Designing an antibody Fv against a LuxR family regulator

The target is a LuxR family transcriptional regulator from Bacillales, possibly a single domain of the protein. The site combines a largely hydrophobic helical surface with neighbouring loops and the N-terminal segment.

Target sequence: MAIKQLSNRERDVAVLVAKGKKDVEIARILFISRRRVGELIFNIKEKWEITSRVEIGIGVYYFGWLQFQDDQDAWTPPFYTTGHLQEVQI

Starting Fv: VH: QVQLVQSGAEVKKPGASVKVSCKASGYSIADNDTNWMRQAPGQGLEWMGWIIRLFGKATYADKFQGRVTFTLDTSISTAYMELSRLRSDDTAVYYCARQPKGRDRSFTFDIWGQGTLVTVSS VL: DVVMTQSPLSLPVTLGQPASISCRSSQSLLSAFVRTYLHWYLQKPGQSPQLLIYEVSNRDSGVPDRFSGSGSGTDFTLKISRVEAEDVGVYYCMQYQNILFTFGQGTKLEIK

Computed backbone of the complex, before any changes:
Amino acid sequence: MAIKQLSNRERDVAVLVAKGKKDVEIARILFISRRRVGELIFNIKEKWEITSRVEIGIGVYYFGWLQFQDDQDAWTPPFYTTGHLQEVQI
Amino acid sequence: QVQLVQSGAEVKKPGASVKVSCKASGYSIADNDTNWMRQAPGQGLEWMGWIIRLFGKATYADKFQGRVTFTLDTSISTAYMELSRLRSDDTAVYYCARQPKGRDRSFTFDIWGQGTLVTVSS
Amino acid sequence: DVVMTQSPLSLPVTLGQPASISCRSSQSLLSAFVRTYLHWYLQKPGQSPQLLIYEVSNRDSGVPDRFSGSGSGTDFTLKISRVEAEDVGVYYCMQYQNILFTFGQGTKLEIK
């Protein structure tokens, strides 16, 4: 019932998930197979006792591995509730 | 006005357990992370782990894994640390500390309890 | 695991003279994405530890400007430009990077 530390490779994958990268993009960036990316994501979910990819992204920011003002690969959800986009920072 | 007040000193025999309380006032313990440290007589600070509010779960330093449990009762603004199967080398002052949640002073311990001496002797 | 090594472990200093404390991490704390979470605490005699410097070089509220922190990667330094009597105590560096926190061994500052 304790949250476990991620390996260096798992942490790399978690950060890229939080930046909105797809598995194929993560595989290319890290020079590993897409299957290996899937295994690493599964391990993250087991170590954190979570079930969703969204929870990985939330955890990355909570543990301070990304800050909202350090985003260099910012993404925006397709539709904000207001429909107005002034600046994208993550 | 913001403070952490810990339970009083305890004397225990080897093999027993101890439960130290840490009551927060002046801030919401539910919105912050609580960390536990100890300090053996004449020794340095040792981090024991933290209660991670995001997942409602704790992380423990490897040394204490399997012997320590952190719990939280938000209704009375109190955190607890329980250490089991006590040994003489568990004699130490135990501290709780607030880890503030926000951009400023992230991942620091900015408010500390007064400490709780736990003495383990036969 | 990240190990933090302080030097010296004992630091006798004459009042009014400078003091310098080193903290070295076994792994780089440098990151392209996040701030460096390297902090300094002071534990005065008979007291709980108190935050002194956060994120390498930022003084906590009420900390005199004679205290300064610097460093990057694996090497960090706390300096006191002119030691005063109230500066006596044990100084700890602490790191955070991967869910875990690690303290250095402490440096005991004394007036000689």

Structures and outcomes alike are computed, so every verdict on binding describes a predicted interface that no experiment has tested. Binder residues are marked HC (heavy chain) or LC (light chain), and unmarked residues belong to the target. Numbering is sequential along each chain. Each design is built from, and compared with, the best so far, called the incumbent.

Design 1. HC L54→T/LC V34→H puts polar side chains in place of a leucine touching I58 and Y62 and a valine touching W65. It underperforms the starting Fv in silico and is dropped. HC T54 reaches only Y62, LC H34 finds no stable partner, and CDR-L3 loses contact with W65. Reduced hydrophobic coverage is a likely cause, though either replacement could be responsible.

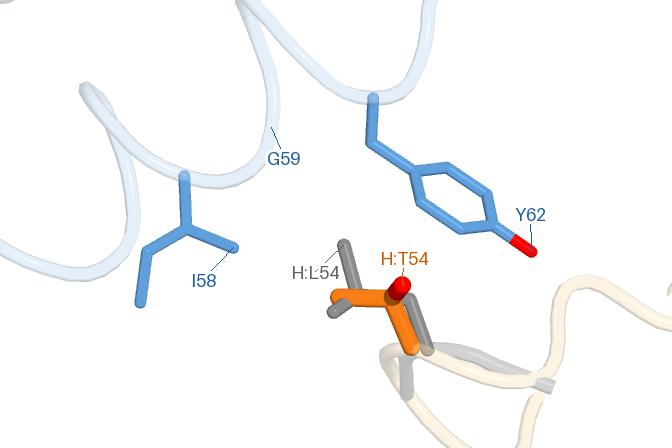
HC L54→T beside I58, G59 and Y62, with the old side chain gray, the new one orange and target residues blue. The close-ups each come from a single predicted structure, whose polar contacts are dashed; some don't hold up in repeat predictions, and the text doesn't count them.

Design 2. The replacements are HC K57→I/HC F107→W/LC R35→L. The lysine touches I3 and forms a salt bridge with E49, the phenylalanine rests against F63 and G64, and the arginine meets Q67. In silico this design underperforms by a wide margin. It cannot be placed reliably on the target, so no contacts explain the result. Removing the charge opposite E49 or adding bulk beside F63 may contribute.

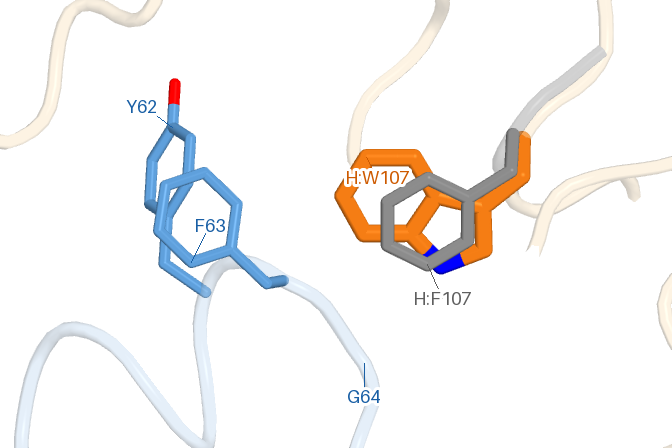
HC F107→W near Y62, F63 and G64, with the variant overlaid on the earlier design's pose.

Design 3. LC R35→K/LC Q97→Y/LC L100→H alters an arginine against Q67, a glutamine whose backbone hydrogen-bonds to W65, and a leucine against Q5. The design outperforms the start in silico and becomes the incumbent, carrying all three replacements forward. LC Y97 keeps the backbone bond and also lies against R11, hydrogen-bonding to it. LC H100 stays on Q5, LC K35 only grazes Q67, and LC F33 gains K19. The tyrosine plausibly helps, since its ring and hydroxyl both suit an arginine, but its effect is not isolated.

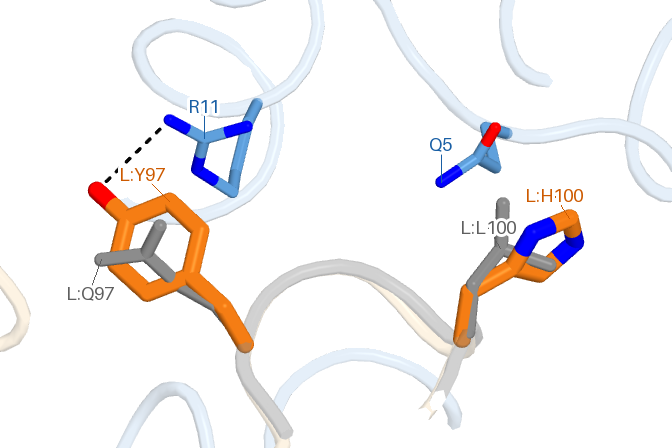
LC Q97→Y/LC L100→H with target residues Q5 and R11.

Design 4. In HC I52→L/LC N98→L, the original isoleucine sits among I3, Y62 and F63, while the asparagine engages Q5 and hydrogen-bonds to the L6 backbone. The pair underperforms in silico. HC L52 keeps the same partners, but LC L98 now touches Q5, R11 and W65, and the pose shifts. Leucine has no amide to bond with L6, which may cost more than its new contacts return.

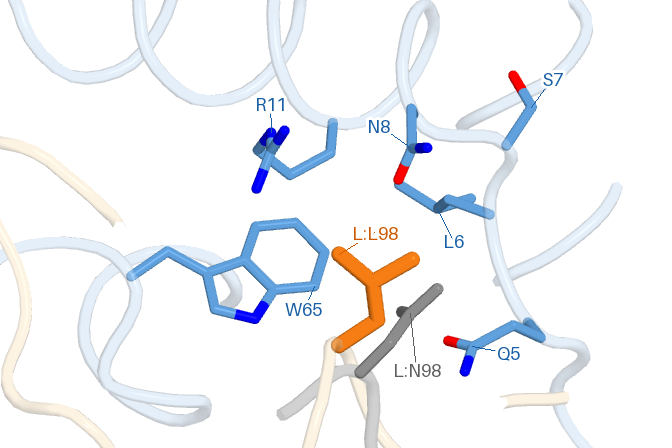
LC N98→L among Q5, L6, R11 and W65.

Design 5. LC S31→D/LC V34→G replaces a serine with no lasting target contact and a valine that now touches W65, L66 and Q67. The result is about level in silico, so the incumbent stays. Neither new residue engages the target steadily, while LC K35 settles against Q67. The valine side chain appears dispensable here, which points tentatively to HC L54→T as the problem in design 1.

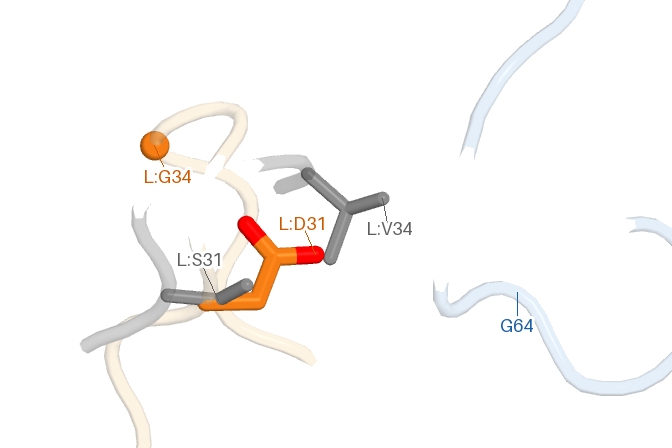
LC S31→D/LC V34→G near G64, with the old binder overlaid on the new pose.

Design 6. HC D33→P/LC Y97→V changes an aspartate hydrogen-bonded to Y62 and the tyrosine bonded to R11. This design underperforms the incumbent in silico. HC P33 scarcely reaches Y62, and LC V97 retains only the backbone bond to W65. Both replacements remove polar side-chain interactions, and a new salt bridge from HC R103 to D70 apparently does not compensate.

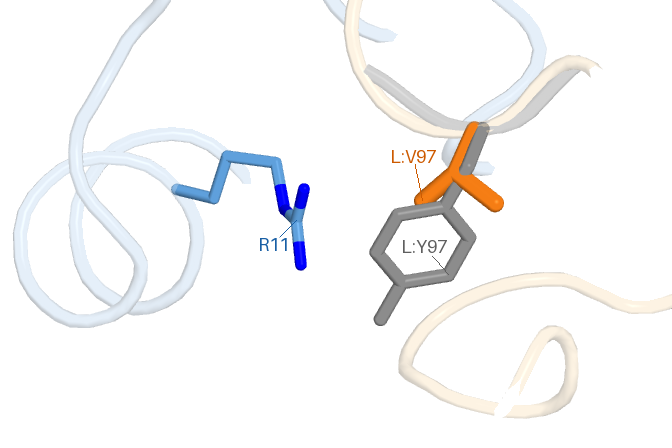
LC Y97→V next to R11.

Design 7. HC D33→W/LC F33→W/LC I99→L involves the aspartate at Y62, a phenylalanine against K19 and L66, and an isoleucine touching I3, Q5, F63 and W65. It underperforms heavily in silico. The tryptophans extend their reach, HC W33 to F63 and LC W33 to V15, but the hydrogen bond to Y62 disappears and LC L99 loses W65. HC I52 also leaves I3 and F63, and HC L54 leaves I58, suggesting that the added bulk unseats CDR-H2.

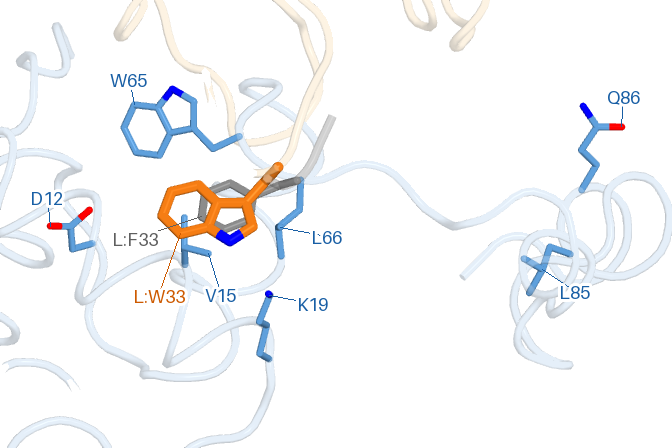
LC F33→W with V15, K19, W65 and L66 among the surrounding target residues.

Design 8. LC S31→H/LC N98→F places rings at the non-contacting serine and at the asparagine that holds Q5 and L6. In silico, the variant underperforms. LC H31 makes no stable contact, LC F98 lies against R11 and W65, and LC Y97 loses its hydrogen bonds to those same residues. As in design 4, a hydrophobic side chain seems a poor substitute for an amide that pairs with the target backbone.

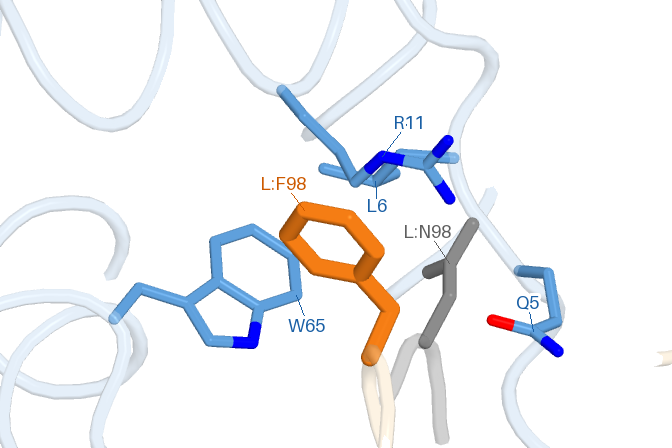
LC N98→F beside Q5, L6, R11 and W65.

Design 9. HC I52→W/LC Y97→W/LC H100→L acts on the isoleucine among I3, Y62 and F63, the tyrosine on R11 and the histidine on Q5. The combination underperforms severely in silico, and the prediction yields no dependable arrangement of the complex. Tryptophan may be too large for the space at HC 52, but there are no contacts to confirm this.

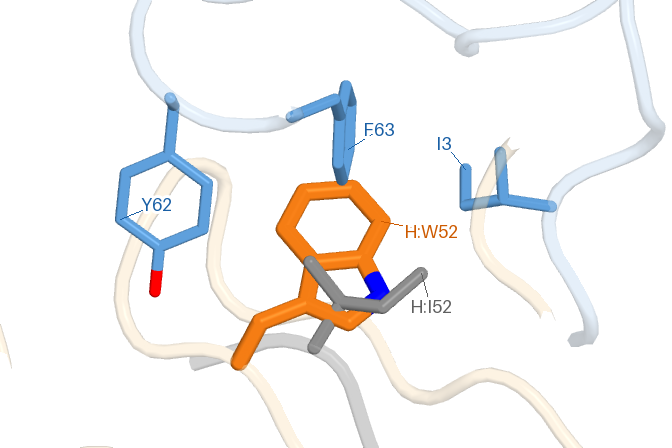
HC I52→W with I3, Y62 and F63.

Design 10. HC F55→R/LC Y97→R exchanges two aromatic residues for arginine, the first touching W48, I50 and F63 and the second R11. This design greatly underperforms in silico. Its placement is too uncertain to read contacts from. Chemistry suggests two possible penalties: a charge in a hydrophobic patch, and another facing the like charge of R11.

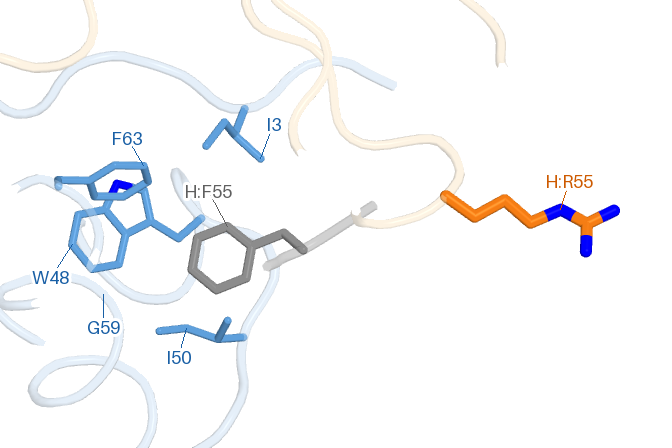
HC F55→R near I3, W48, I50 and F63, with the variant superimposed on the earlier design's pose.

Design 11. HC L54→V/HC K57→R/LC H100→L changes the leucine on I58 and Y62, the lysine on I3 and E49, and the histidine on Q5. Against the incumbent, it underperforms in silico. HC R57 preserves the salt bridge and LC L100 still meets Q5, but HC V54 loses I58, and CDR-L3 gives up backbone bonds to Q5 and W65. Like threonine, valine may be too short for HC 54.

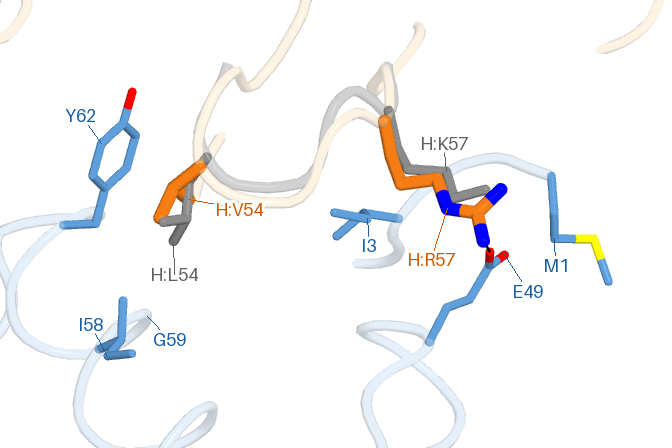
HC L54→V/HC K57→R with I3, E49, I58 and Y62.

Design 12. HC D33→L/LC S31→W replaces the aspartate bonded to Y62 and the serine that lacks a steady partner. The design underperforms sharply in silico. LC W31 gains R11, V15 and W65, yet HC L33 only brushes Y62. Every design that removes this aspartate loses ground, so its hydrogen bond probably matters, although it is never replaced alone.

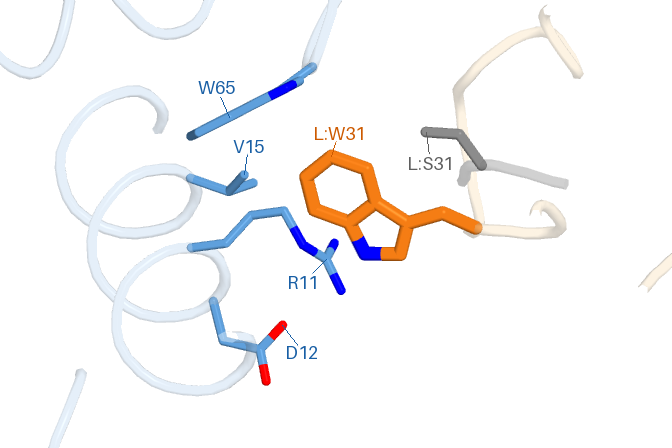
LC S31→W beside R11, D12, V15 and W65.

Design 13. In HC K101→R/LC Y96→N, the outgoing lysine touches Y62, and the tyrosine both leans on F63 and hydrogen-bonds to its backbone. The result underperforms in silico. HC R101 still meets Y62, whereas LC N96 hardly reaches F63 and LC N98 comes away from Q5. Losing the tyrosine looks the likelier cause, as asparagine offers neither its length nor its ring.

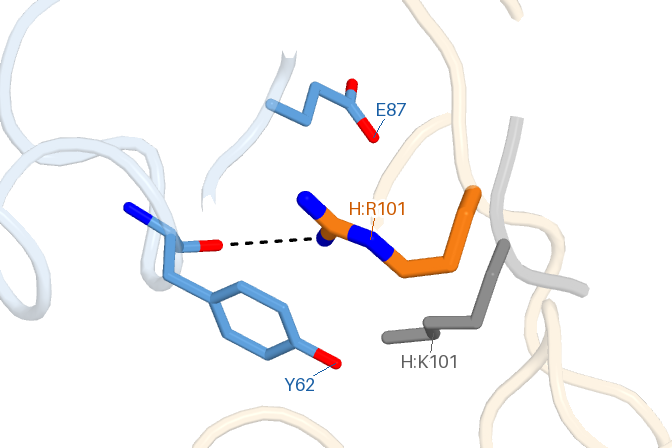
HC K101→R near Y62 and E87.

Design 14. HC K101→G/LC S31→V removes the lysine side chain from Y62 and makes the non-contacting serine hydrophobic. In silico it roughly matches the incumbent, which is retained. Neither new residue holds a target contact, and CDR-L1 loses K19 and L66, while HC W50 gains Y62 and HC R103 pairs with D70. The lost contacts seem either minor or offset by these gains.

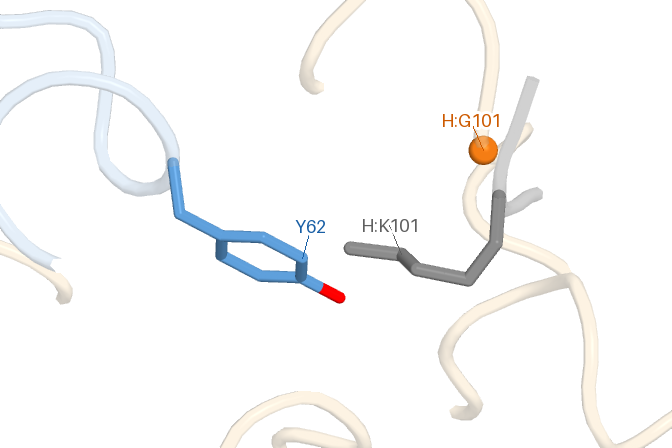
HC K101→G next to Y62.

Design 15. HC L54→D/LC F33→I/LC Y96→F alters the leucine on I58 and Y62, the phenylalanine on K19 and L66, and the tyrosine on F63. Together they underperform in silico. HC D54 loses I58, LC I33 loses K19, and LC F96 stays against F63 without a hydroxyl to bond to its backbone. Any of these losses could contribute, and those at HC 54 and LC 96 echo earlier designs.

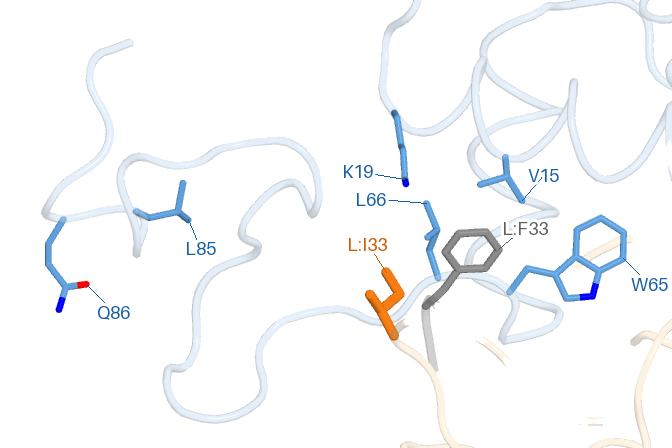
LC F33→I near V15, K19, W65 and L66.

Design 16. HC A30→T/HC F107→N replaces an alanine with no stable target contact and the phenylalanine against F63 and G64. This design outperforms the incumbent in silico, and both replacements are kept. HC N107 hydrogen-bonds to the F63 backbone, LC Y37 bonds to the G64 backbone, and HC W50 and the HC R53 backbone engage Y62. A small amide probably suits the exposed backbone at this helix end better than a ring does. HC T30 has no steady contact, though an indirect contribution remains possible.

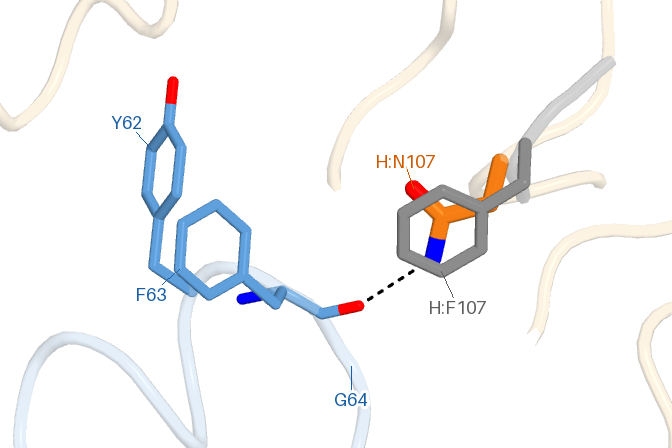
HC F107→N with Y62, F63 and G64.

Design 16 is the best overall. It carries HC A30→T/HC F107→N/LC R35→K/LC Q97→Y/LC L100→H, far outperforms the start in silico, and has a confidently predicted interface.

Final Fv: VH: QVQLVQSGAEVKKPGASVKVSCKASGYSITDNDTNWMRQAPGQGLEWMGWIIRLFGKATYADKFQGRVTFTLDTSISTAYMELSRLRSDDTAVYYCARQPKGRDRSNTFDIWGQGTLVTVSS VL: DVVMTQSPLSLPVTLGQPASISCRSSQSLLSAFVKTYLHWYLQKPGQSPQLLIYEVSNRDSGVPDRFSGSGSGTDFTLKISRVEAEDVGVYYCMQYYNIHFTFGQGTKLEIK

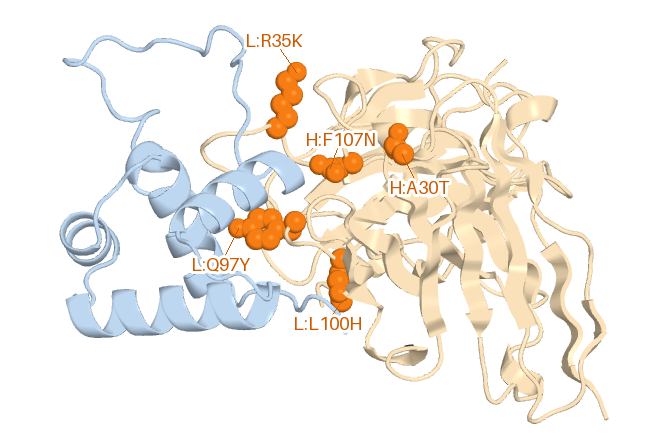
The whole final complex, with the target pale blue, the binder pale orange and side chains that differ from the start as orange spheres.

Because replacements always come in groups, the preferences at single positions are inferences. The predictions favor a hydrophobic CDR-H2 over I3, W48, I58, Y62 and F63: a medium aliphatic residue at HC 52, a leucine long enough to reach I58 at HC 54, and aromatic rings at HC 50 and HC 55. A positive charge at HC 57 complements E49 at the edge of this patch.

Around that core they favor hydrogen-bonding side chains: HC D33 for Y62, HC N107 and LC Y96 for the F63 backbone, LC Y97 for R11, LC N98 for the L6 backbone and LC H100 for Q5. LC 31, LC 34 and HC 101 appear more tolerant, at least of small residues. Predicted binding suffers in designs that put tryptophan at HC 33, HC 52 or HC 107, introduce charge at HC 54 or HC 55, or trade these hydrogen bonds for more hydrophobic surface.